# Mutations in a minibinder against a cysteine-rich CPCC domain protein

## The starting design

The starting design was a helical minibinder of 77 residues, directed at a cysteine-rich CPCC domain-containing protein from Gammaproteobacteria. All structures and binding effects described here were predicted, not measured, and may be mistaken.

Target sequence: MVKDNKIMDRFVSMEKHGCPICGYSDITVLDDFNLTTYEICECCGSESGVEYDQYSTPEAITKVRNEWVVEKRCEWWGDKSSIPKDWVPYSQMKSAGIKVPNRD

Starting binder sequence: QTKEEKEEKKKEKKKEMRYELRDYRAAMQAIVKMIMMIMMNPGEGSMEKIMELMKEYMELYKESMALMKEYEEVLAQ

A model of the two together, with the target as the first chain:
Amino acid sequence: MVKDNKIMDRFVSMEKHGCPICGYSDITVLDDFNLTTYEICECCGSESGVEYDQYSTPEAITKVRNEWVVEKRCEWWGDKSSIPKDWVPYSQMKSAGIKVPNRD
Amino acid sequence: QTKEEKEEKKKEKKKEMRYELRDYRAAMQAIVKMIMMIMMNPGEGSMEKIMELMKEYMELYKESMALMKEYEEVLAQ
């Protein structure tokens, strides 16, 4: 059993489903060839193949996430009708296993 | 029109243009994947197929650059 998550992250490929930035679940970001789909996340507005790709480091992903959280204040990017019922951005990120950026 | 209404319409226009740019990017990547697949299993007519795909890629690239220029103008407003 390996307890060093930093090392395991370097060996684990990015998940094909779910937005790696904000945890929104209704998106496919990598295709069957493990290539970016160019799908735009309705939640954070990040585009697979533009803001990140399958080779992005955890640090690069965190930078994109911080822009959405800090500068955009977790604003929903897409159509407001797409917002899930009872949507809470910090709960969404936590449920996806994302370490939530500094709230303060 | 109010300031809030103008900003919302501009935001919607930006989203529409982002989806159009996304479509170009995805189509261009699909062409690259098709070319790569032909190169891995070449056969009769492979070069002609690749050249046709390259021509289609360049047409999409040209259209996407024109759209990107338009998008940048919207962002500058």

The binder laid its first helix across the target's strands and neighbouring loops. Near one end, binder Lys11 formed a salt bridge with target Glu75, and binder Lys15, Arg18 and Tyr19 gathered around target Trp77. Further along, binder Arg22, Arg25 and Gln29 lay against target Tyr38, and binder Lys33 reached target Asp31. All mutations were made in the binder, each variant being built from the best design so far and compared with it.

## The contact face of the first helix

There was reason to expect that Lys33 to Met made binding to the target much weaker. The lysine had formed a salt bridge with target Asp31 and rested against target Leu35, whereas the variant could not be reliably placed on the target. Methionine keeps a long, flexible chain but has no charge, which suggested that the ion pair was what mattered here.

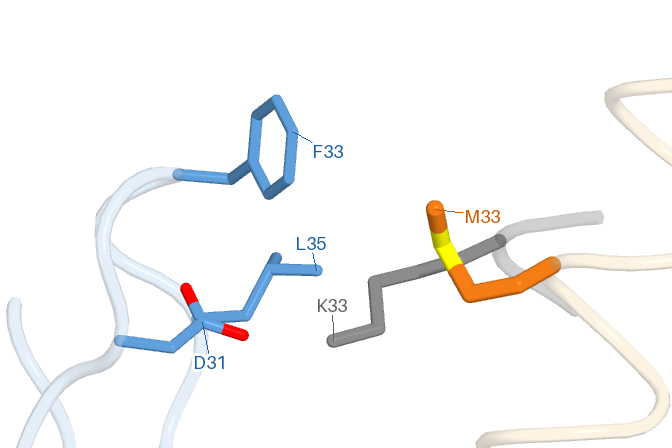
Lys33 to Met near target Asp31, Phe33 and Leu35, with the old side chain gray, the new one orange and the target's residues blue. Each close-up shows one of several predicted models, with close polar atoms joined by dashes; the text follows the consensus of the predictions, so the two can differ.

Versus the best design so far, the variant with Arg25 to Ala and Ala26 to Glu was probably a far weaker binder. No dependable binding arrangement emerged. Arg25 had paired with target Glu47 and lain against target Tyr38 and Val50, while Ala26 had only grazed that tyrosine. Removing a positive charge and adding a negative one plausibly both suited this acidic surface poorly, although their effects were not separated.

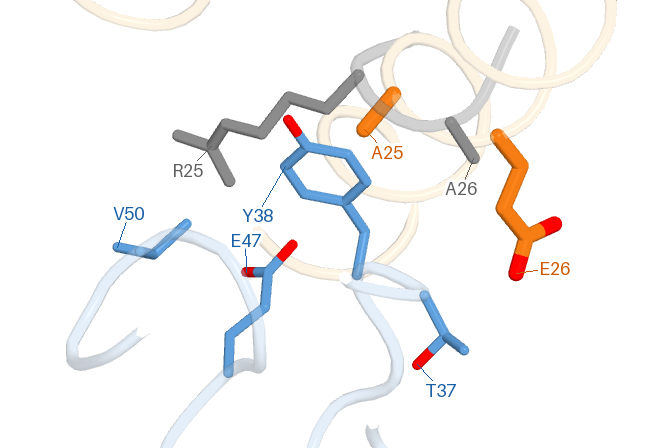
Arg25 to Ala and Ala26 to Glu, with target Thr37, Tyr38, Glu47 and Val50.

Carrying Arg18 to Tyr, Arg22 to Tyr, Ala26 to Ser and Met37 to Trp, the binder was predicted to be severely impaired in binding. Its position on the target became uncertain. Arg18 had formed salt bridges with target Glu47 and Glu51, and Arg22 with target Glu39, while Met37 had made no lasting contact. Tyrosine cannot form such ion pairs, but no single mutation could be blamed.

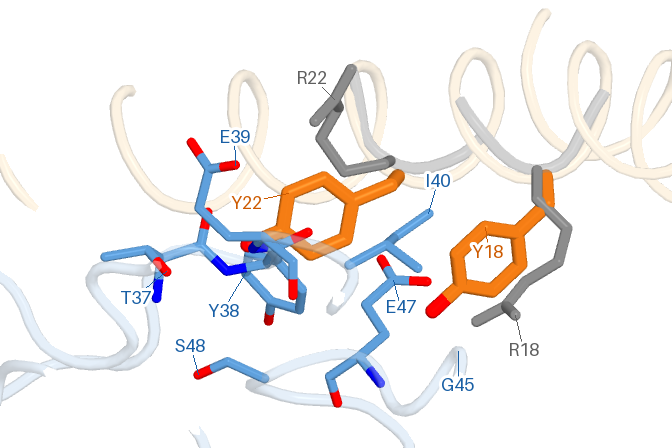
Arg18 to Tyr and Arg22 to Tyr, laid onto the earlier design's pose, with target Tyr38, Glu39, Ile40 and Glu47.

With Arg18 to Ser, Tyr19 to Lys, Arg25 to Phe and Met37 to Leu, the modelled binder appeared to bind much less tightly. It had no well-defined placement. Arg18 and Tyr19 had together covered target Ile40 and Trp77, and both arginines had paired with target Glu47. The combination presumably gave up nonpolar contact and charge pairing at once.

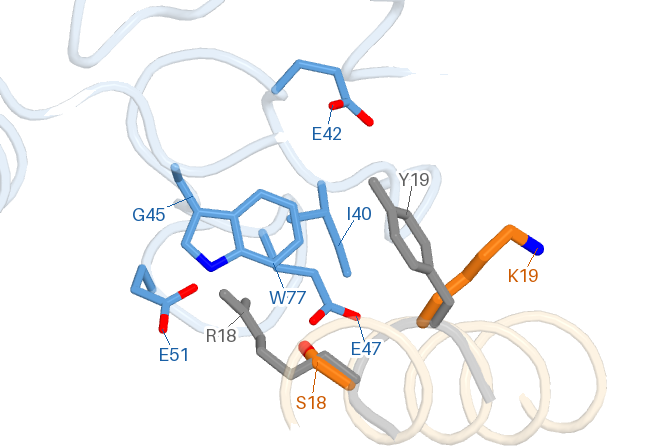
Arg18 to Ser and Tyr19 to Lys, laid onto the earlier design's pose, with target Ile40, Glu42, Glu47 and Trp77.

Bearing Lys11 to Glu, Arg18 to Phe, Ala26 to Gly and Gln29 to Leu, the binder was computed to bind far less strongly. Again no reliable complex resulted. Glutamate put a like charge where Lys11 had paired with target Glu75, phenylalanine lacked the charge of Arg18, and leucine could not reproduce the hydrogen bond from Gln29 to the backbone of target Thr36. Any of these, or glycine's tendency to loosen a helix, might have contributed.

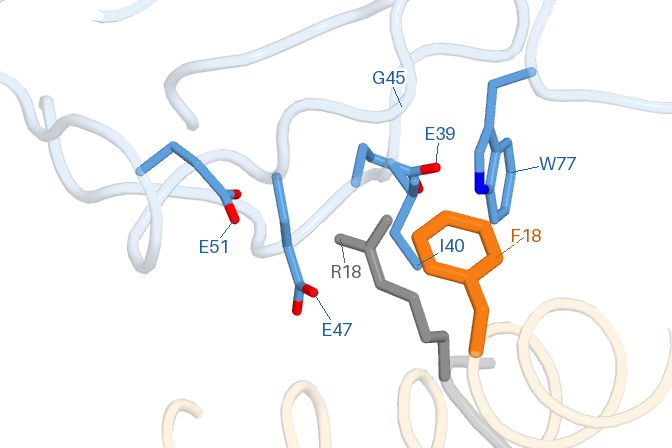
Arg18 to Phe, laid onto the earlier design's pose, with target Ile40, Gly45, Glu47, Glu51 and Trp77.

## Around target Ile40 and Trp77

There was reason to expect that Tyr19 to Lys, on its own, greatly weakened binding. The tyrosine had nestled against target Ile40 and Trp77 and hydrogen-bonded to target Glu42. Lysine only brushed the nonpolar pair and made no bond to the glutamate. Even on an acidic target, a positive charge was apparently no substitute for a ring that fitted this patch.

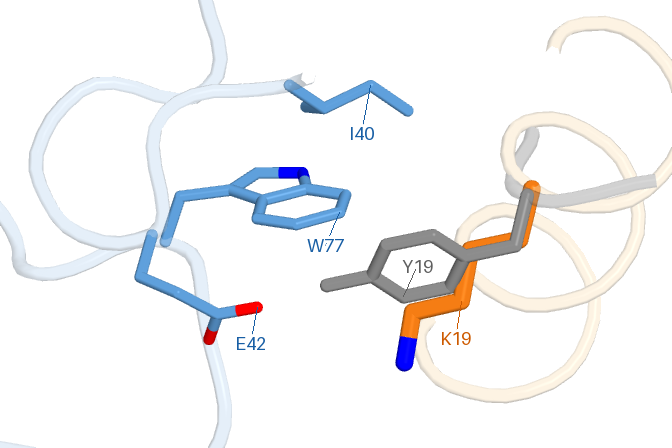
Tyr19 to Lys, with target Ile40, Glu42 and Trp77.

Compared with the best design so far, the Lys15 to Gln variant was probably about as good a binder. Glutamine leaned on target Trp77 as lysine had and added a hydrogen bond to its backbone, while binder Arg18 lost its salt bridge with target Glu51. The gain and loss may have offset each other, and the mutation was not kept.

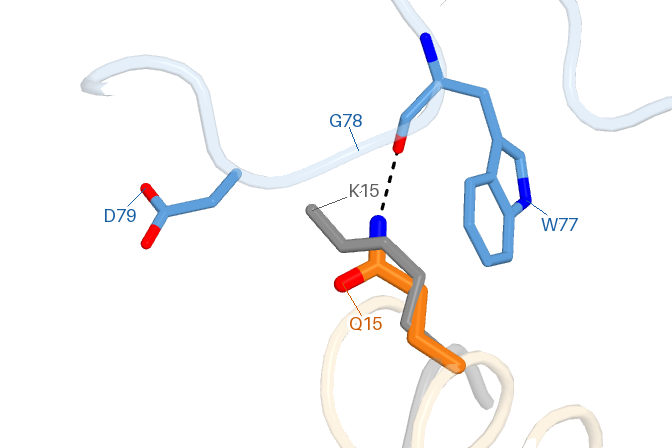
Lys15 to Gln, with target Trp77, Gly78 and Asp79.

Carrying Arg18 to Leu, Tyr19 to His, Arg25 to Gln and Gln29 to His, the binder was expected to be greatly impaired in binding. It could not be positioned with any certainty. Both arginines that had paired with target Glu47 were gone, and a smaller ring replaced the tyrosine that had met target Ile40 and Trp77. These losses probably compounded, but their shares were unknown.

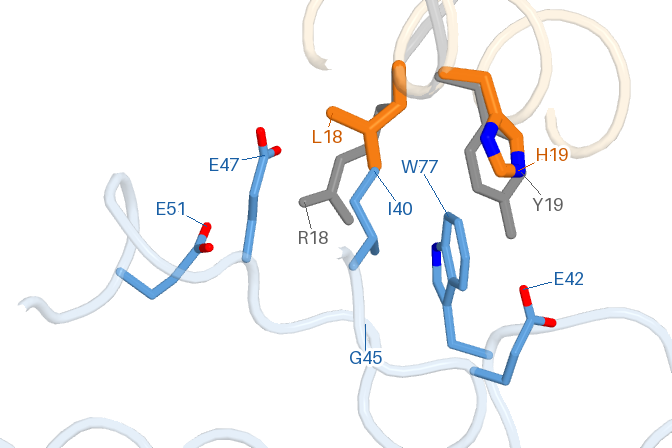
Arg18 to Leu and Tyr19 to His, laid onto the earlier design's pose, with target Ile40, Glu42, Glu47 and Trp77.

## Target Glu39 and the binder's outer positions

With Ala26 to Lys, the modelled binder appeared to bind the target more tightly. Alanine had scarcely reached target Tyr38, whereas the longer, positive lysine formed a salt bridge with target Glu39. This ion pair seemed to outweigh the loss of contact between binder Lys33 and target Leu35. The variant became the best design so far.

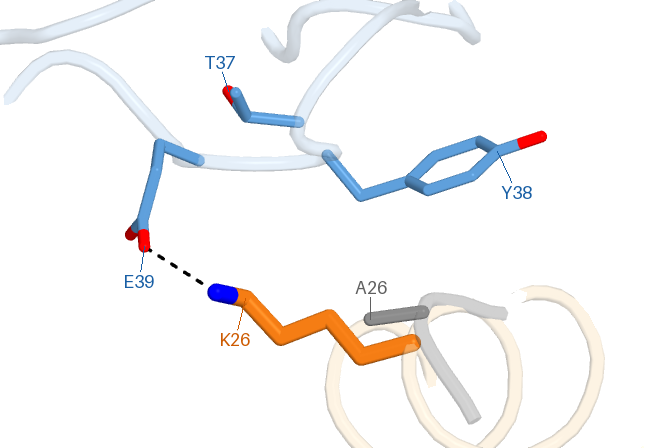
Ala26 to Lys, with target Thr37, Tyr38 and Glu39.

Bearing Val74 to Phe, the binder was predicted to bind with essentially unchanged strength. This position lay on the second helix, where neither side chain made lasting contact with the target, so the larger ring presumably had nothing to engage. Valine was retained.

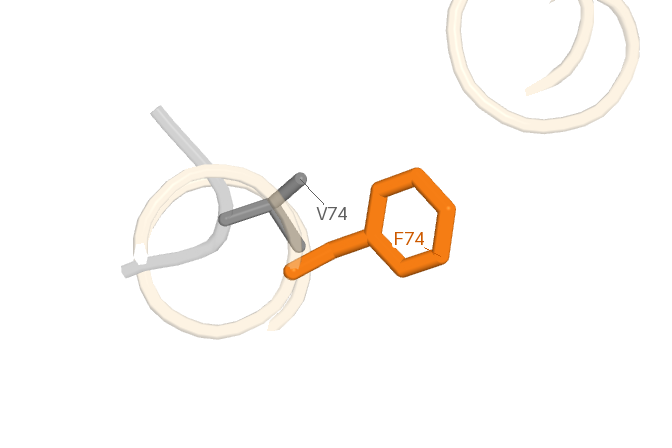
Val74 to Phe, with no target residue close enough to be drawn.

There was reason to expect that Lys9 to Glu, Glu16 to Lys, Glu72 to Met and Leu75 to Lys together strengthened binding. None of these positions, the first pair on the first helix and the others on the second, steadily touched the target before or after. Elsewhere, binder Lys15 gained contact with target Gly78, and binder Lys26 with target Tyr38. The helix may have settled differently, but direct contacts did not explain the gain. All four mutations were carried forward.

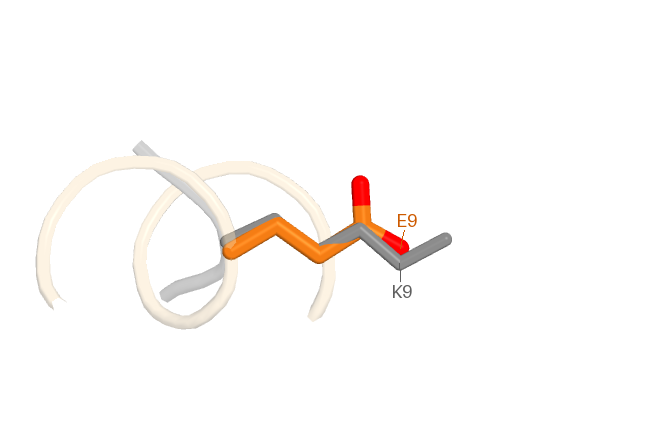
Lys9 to Glu, with no target residue near enough to be shown.

Versus the best design so far, the Lys14 to Glu variant was probably an equally good binder. Neither residue engaged the target consistently, which may be why a charge reversal was tolerated even on the binding helix. The mutation was not adopted.

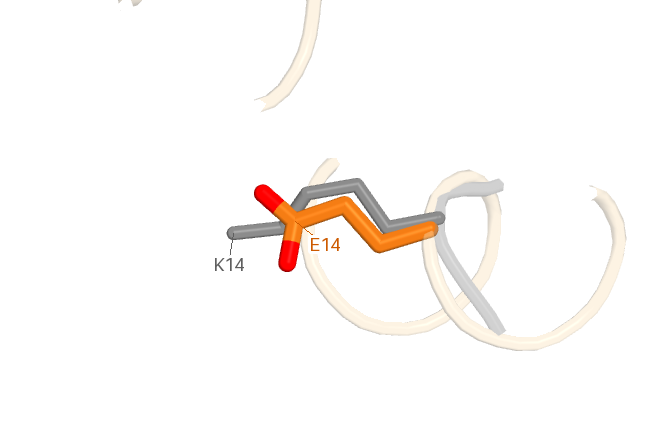
Lys14 to Glu, without any target residue in drawing range.

## Along the target's strands and adjoining loops

Carrying Arg18 to Lys and Gln29 to Asn, the binder was computed to be impaired in binding. Lys18 preserved the contacts with target Ile40, Trp77, Glu51 and the Gly45 backbone, but lost the salt bridge with target Glu47, against which binder Arg22 now rested. The shorter Asn29 still met target Tyr38 but no longer bonded to the backbone of target Thr36. Either loss could have accounted for the cost of these conservative mutations.

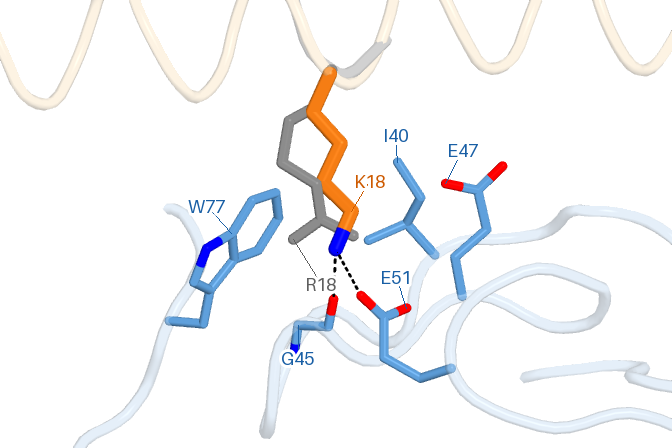
Arg18 to Lys, with target Ile40, Gly45, Glu47, Glu51 and Trp77.

With Arg22 to Ser and Met68 to Gln, the binder appeared in the prediction to bind more tightly. Arg22 had lain against target Tyr38 and Ile40 and paired with target Glu39. Serine kept the Ile40 contact and hydrogen-bonded to the Tyr38 backbone, while position 68, on the second helix, stayed clear of the target. Because binder Lys26 also paired with Glu39, the arginine may have become dispensable. Neither mutation was tested alone, and both were carried forward.

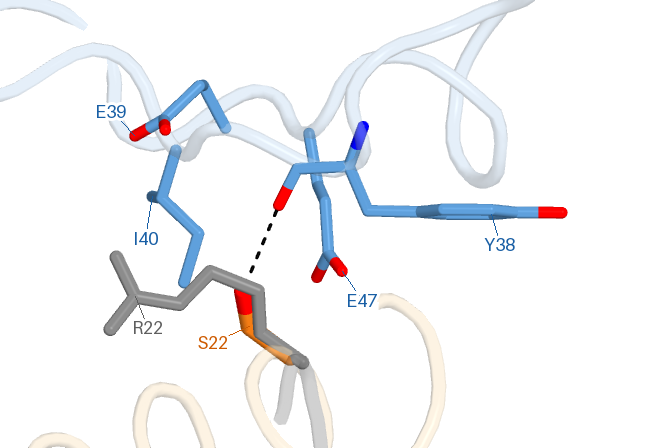
Arg22 to Ser, with target Tyr38, Glu39, Ile40 and Glu47.

Bearing Lys15 to Thr and Lys26 to Arg, the binder was expected to bind less strongly. Threonine maintained contact with target Trp77. Arg26 still touched target Tyr38 but lost the lysine's contact and salt bridge with target Glu39. That loss was a plausible cause, suggesting that geometry mattered as well as charge, though threonine might also have contributed.

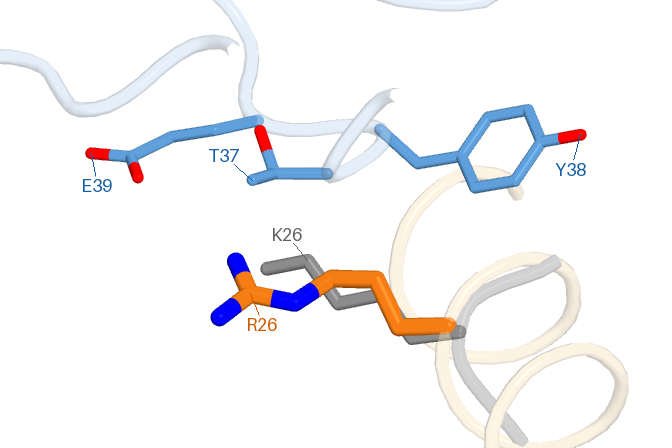
Lys26 to Arg, with target Thr37, Tyr38 and Glu39.

There was reason to expect that Arg18 to Tyr, Arg25 to Lys, Gln29 to Asp and Met40 to Ala made binding far weaker. No trustworthy placement was found. The variant replaced both arginine partners of target Glu47 and put a short, acidic side chain where glutamine had reached the backbone of target Thr36. Met40 had made no lasting contact, so the other mutations seemed the likelier causes.

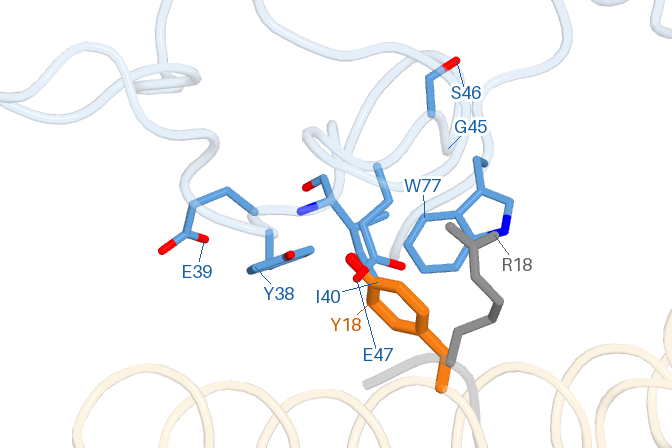
Arg18 to Tyr, laid onto the earlier design's pose, with target Ile40, Gly45, Glu47 and Trp77.

Relative to the best design so far, the Arg18 to His variant was probably the weaker binder. Histidine still lay against target Ile40 and Trp77, but a hydrogen bond to target Glu47 replaced the salt bridges with Glu47 and Glu51 and the bond to the Gly45 backbone. Binder Lys15 gained a bond to the backbone of target Trp77, and binder Arg25 settled against target Glu47. These gains apparently could not make up for arginine's reach and charge.

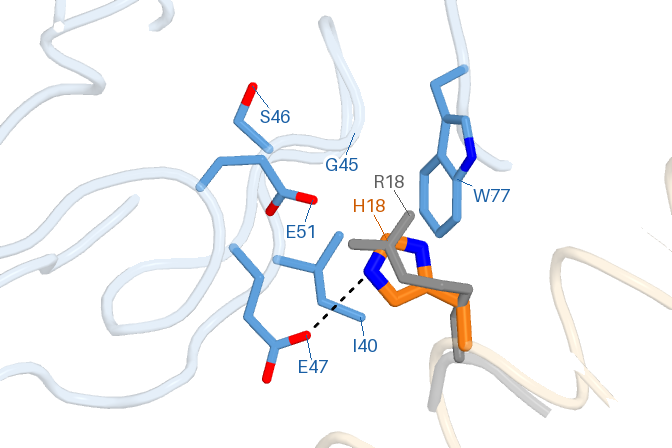
Arg18 to His, with target Ile40, Gly45, Glu47, Glu51 and Trp77.

Carrying Met36 to Trp, the binder was predicted to be about unchanged in binding. The position lay on the first helix beyond the contacting stretch, and neither side chain held a steady contact with the target. The added bulk seemed to offer nothing and was not kept.

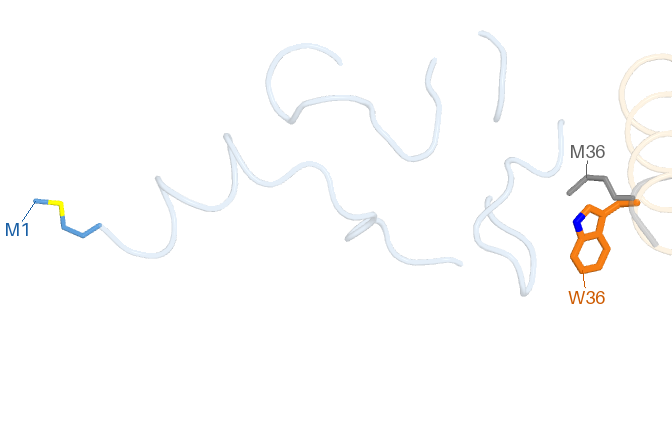
Met36 to Trp, with target Met1.

With Lys15 to Phe and Arg18 to Leu, the modelled binder appeared to bind less tightly. Phe15 lay against target Trp77 and Gly78, but Leu18 lost all of arginine's polar bonds and only skimmed target Ile40 and Trp77. Binder Lys11 lost its pairing with target Glu75 and came near the like charge of target Lys80. New contacts from binder Gln29 to target Leu35 and from binder Lys33 to target Phe33 seemingly did not compensate.

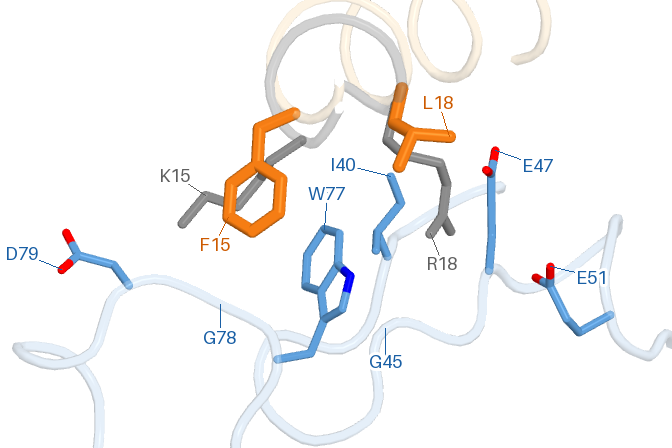
Arg18 to Leu and Lys15 to Phe, with target Ile40, Glu47, Glu51, Trp77 and Gly78.

## The overall best design

The best design was the variant that introduced Arg22 to Ser and Met68 to Gln. It also carried Ala26 to Lys, Lys9 to Glu, Glu16 to Lys, Glu72 to Met and Leu75 to Lys. It was predicted to bind far better than the starting design, through a confidently modelled interface.

Final binder sequence: QTKEEKEEEKKEKKKKMRYELSDYRKAMQAIVKMIMMIMMNPGEGSMEKIMELMKEYMELYKESMALQKEYMEVKAQ

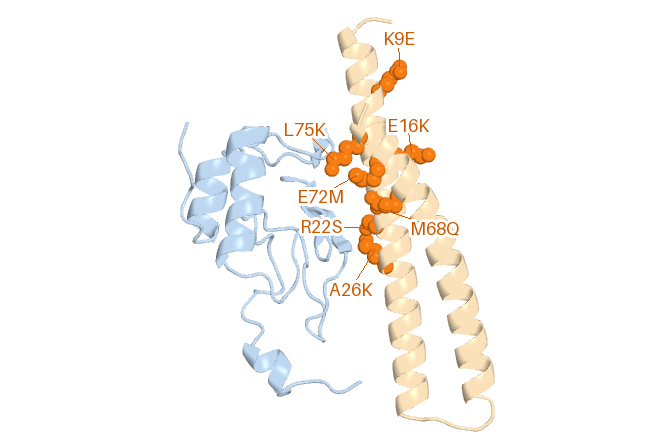
The whole final complex, with the target pale blue, the binder pale orange and side chains that differ from the start as orange spheres.

## What this target wants from a binder

The predictions favored a helix that matched the target's acidic residues with well-placed positive charges while covering its Tyr38, Ile40 and Trp77. At binder position 18 they favored arginine, which combined nonpolar contact, a bond to the target Gly45 backbone and salt bridges with target Glu47 and Glu51. Every variant that replaced it fared worse. Single mutations also supported tyrosine at binder position 19, against target Ile40 and Trp77, and lysines at 26 and 33, paired with target Glu39 and Asp31.

Binder Lys11, Arg25 and Gln29 appeared worth keeping for their bonds to target Glu75, Glu47 and the Thr36 backbone, although they were changed only in combinations. Binder position 15 accepted lysine or glutamine beside target Trp77, and a small serine suited position 22 when Lys26 was present.

The predictions disfavored stripping charge from binder positions 18 and 33, trading the ring at 19 for lysine, and assuming that lysine and arginine were interchangeable. Larger aromatic side chains away from the interface brought no computed benefit.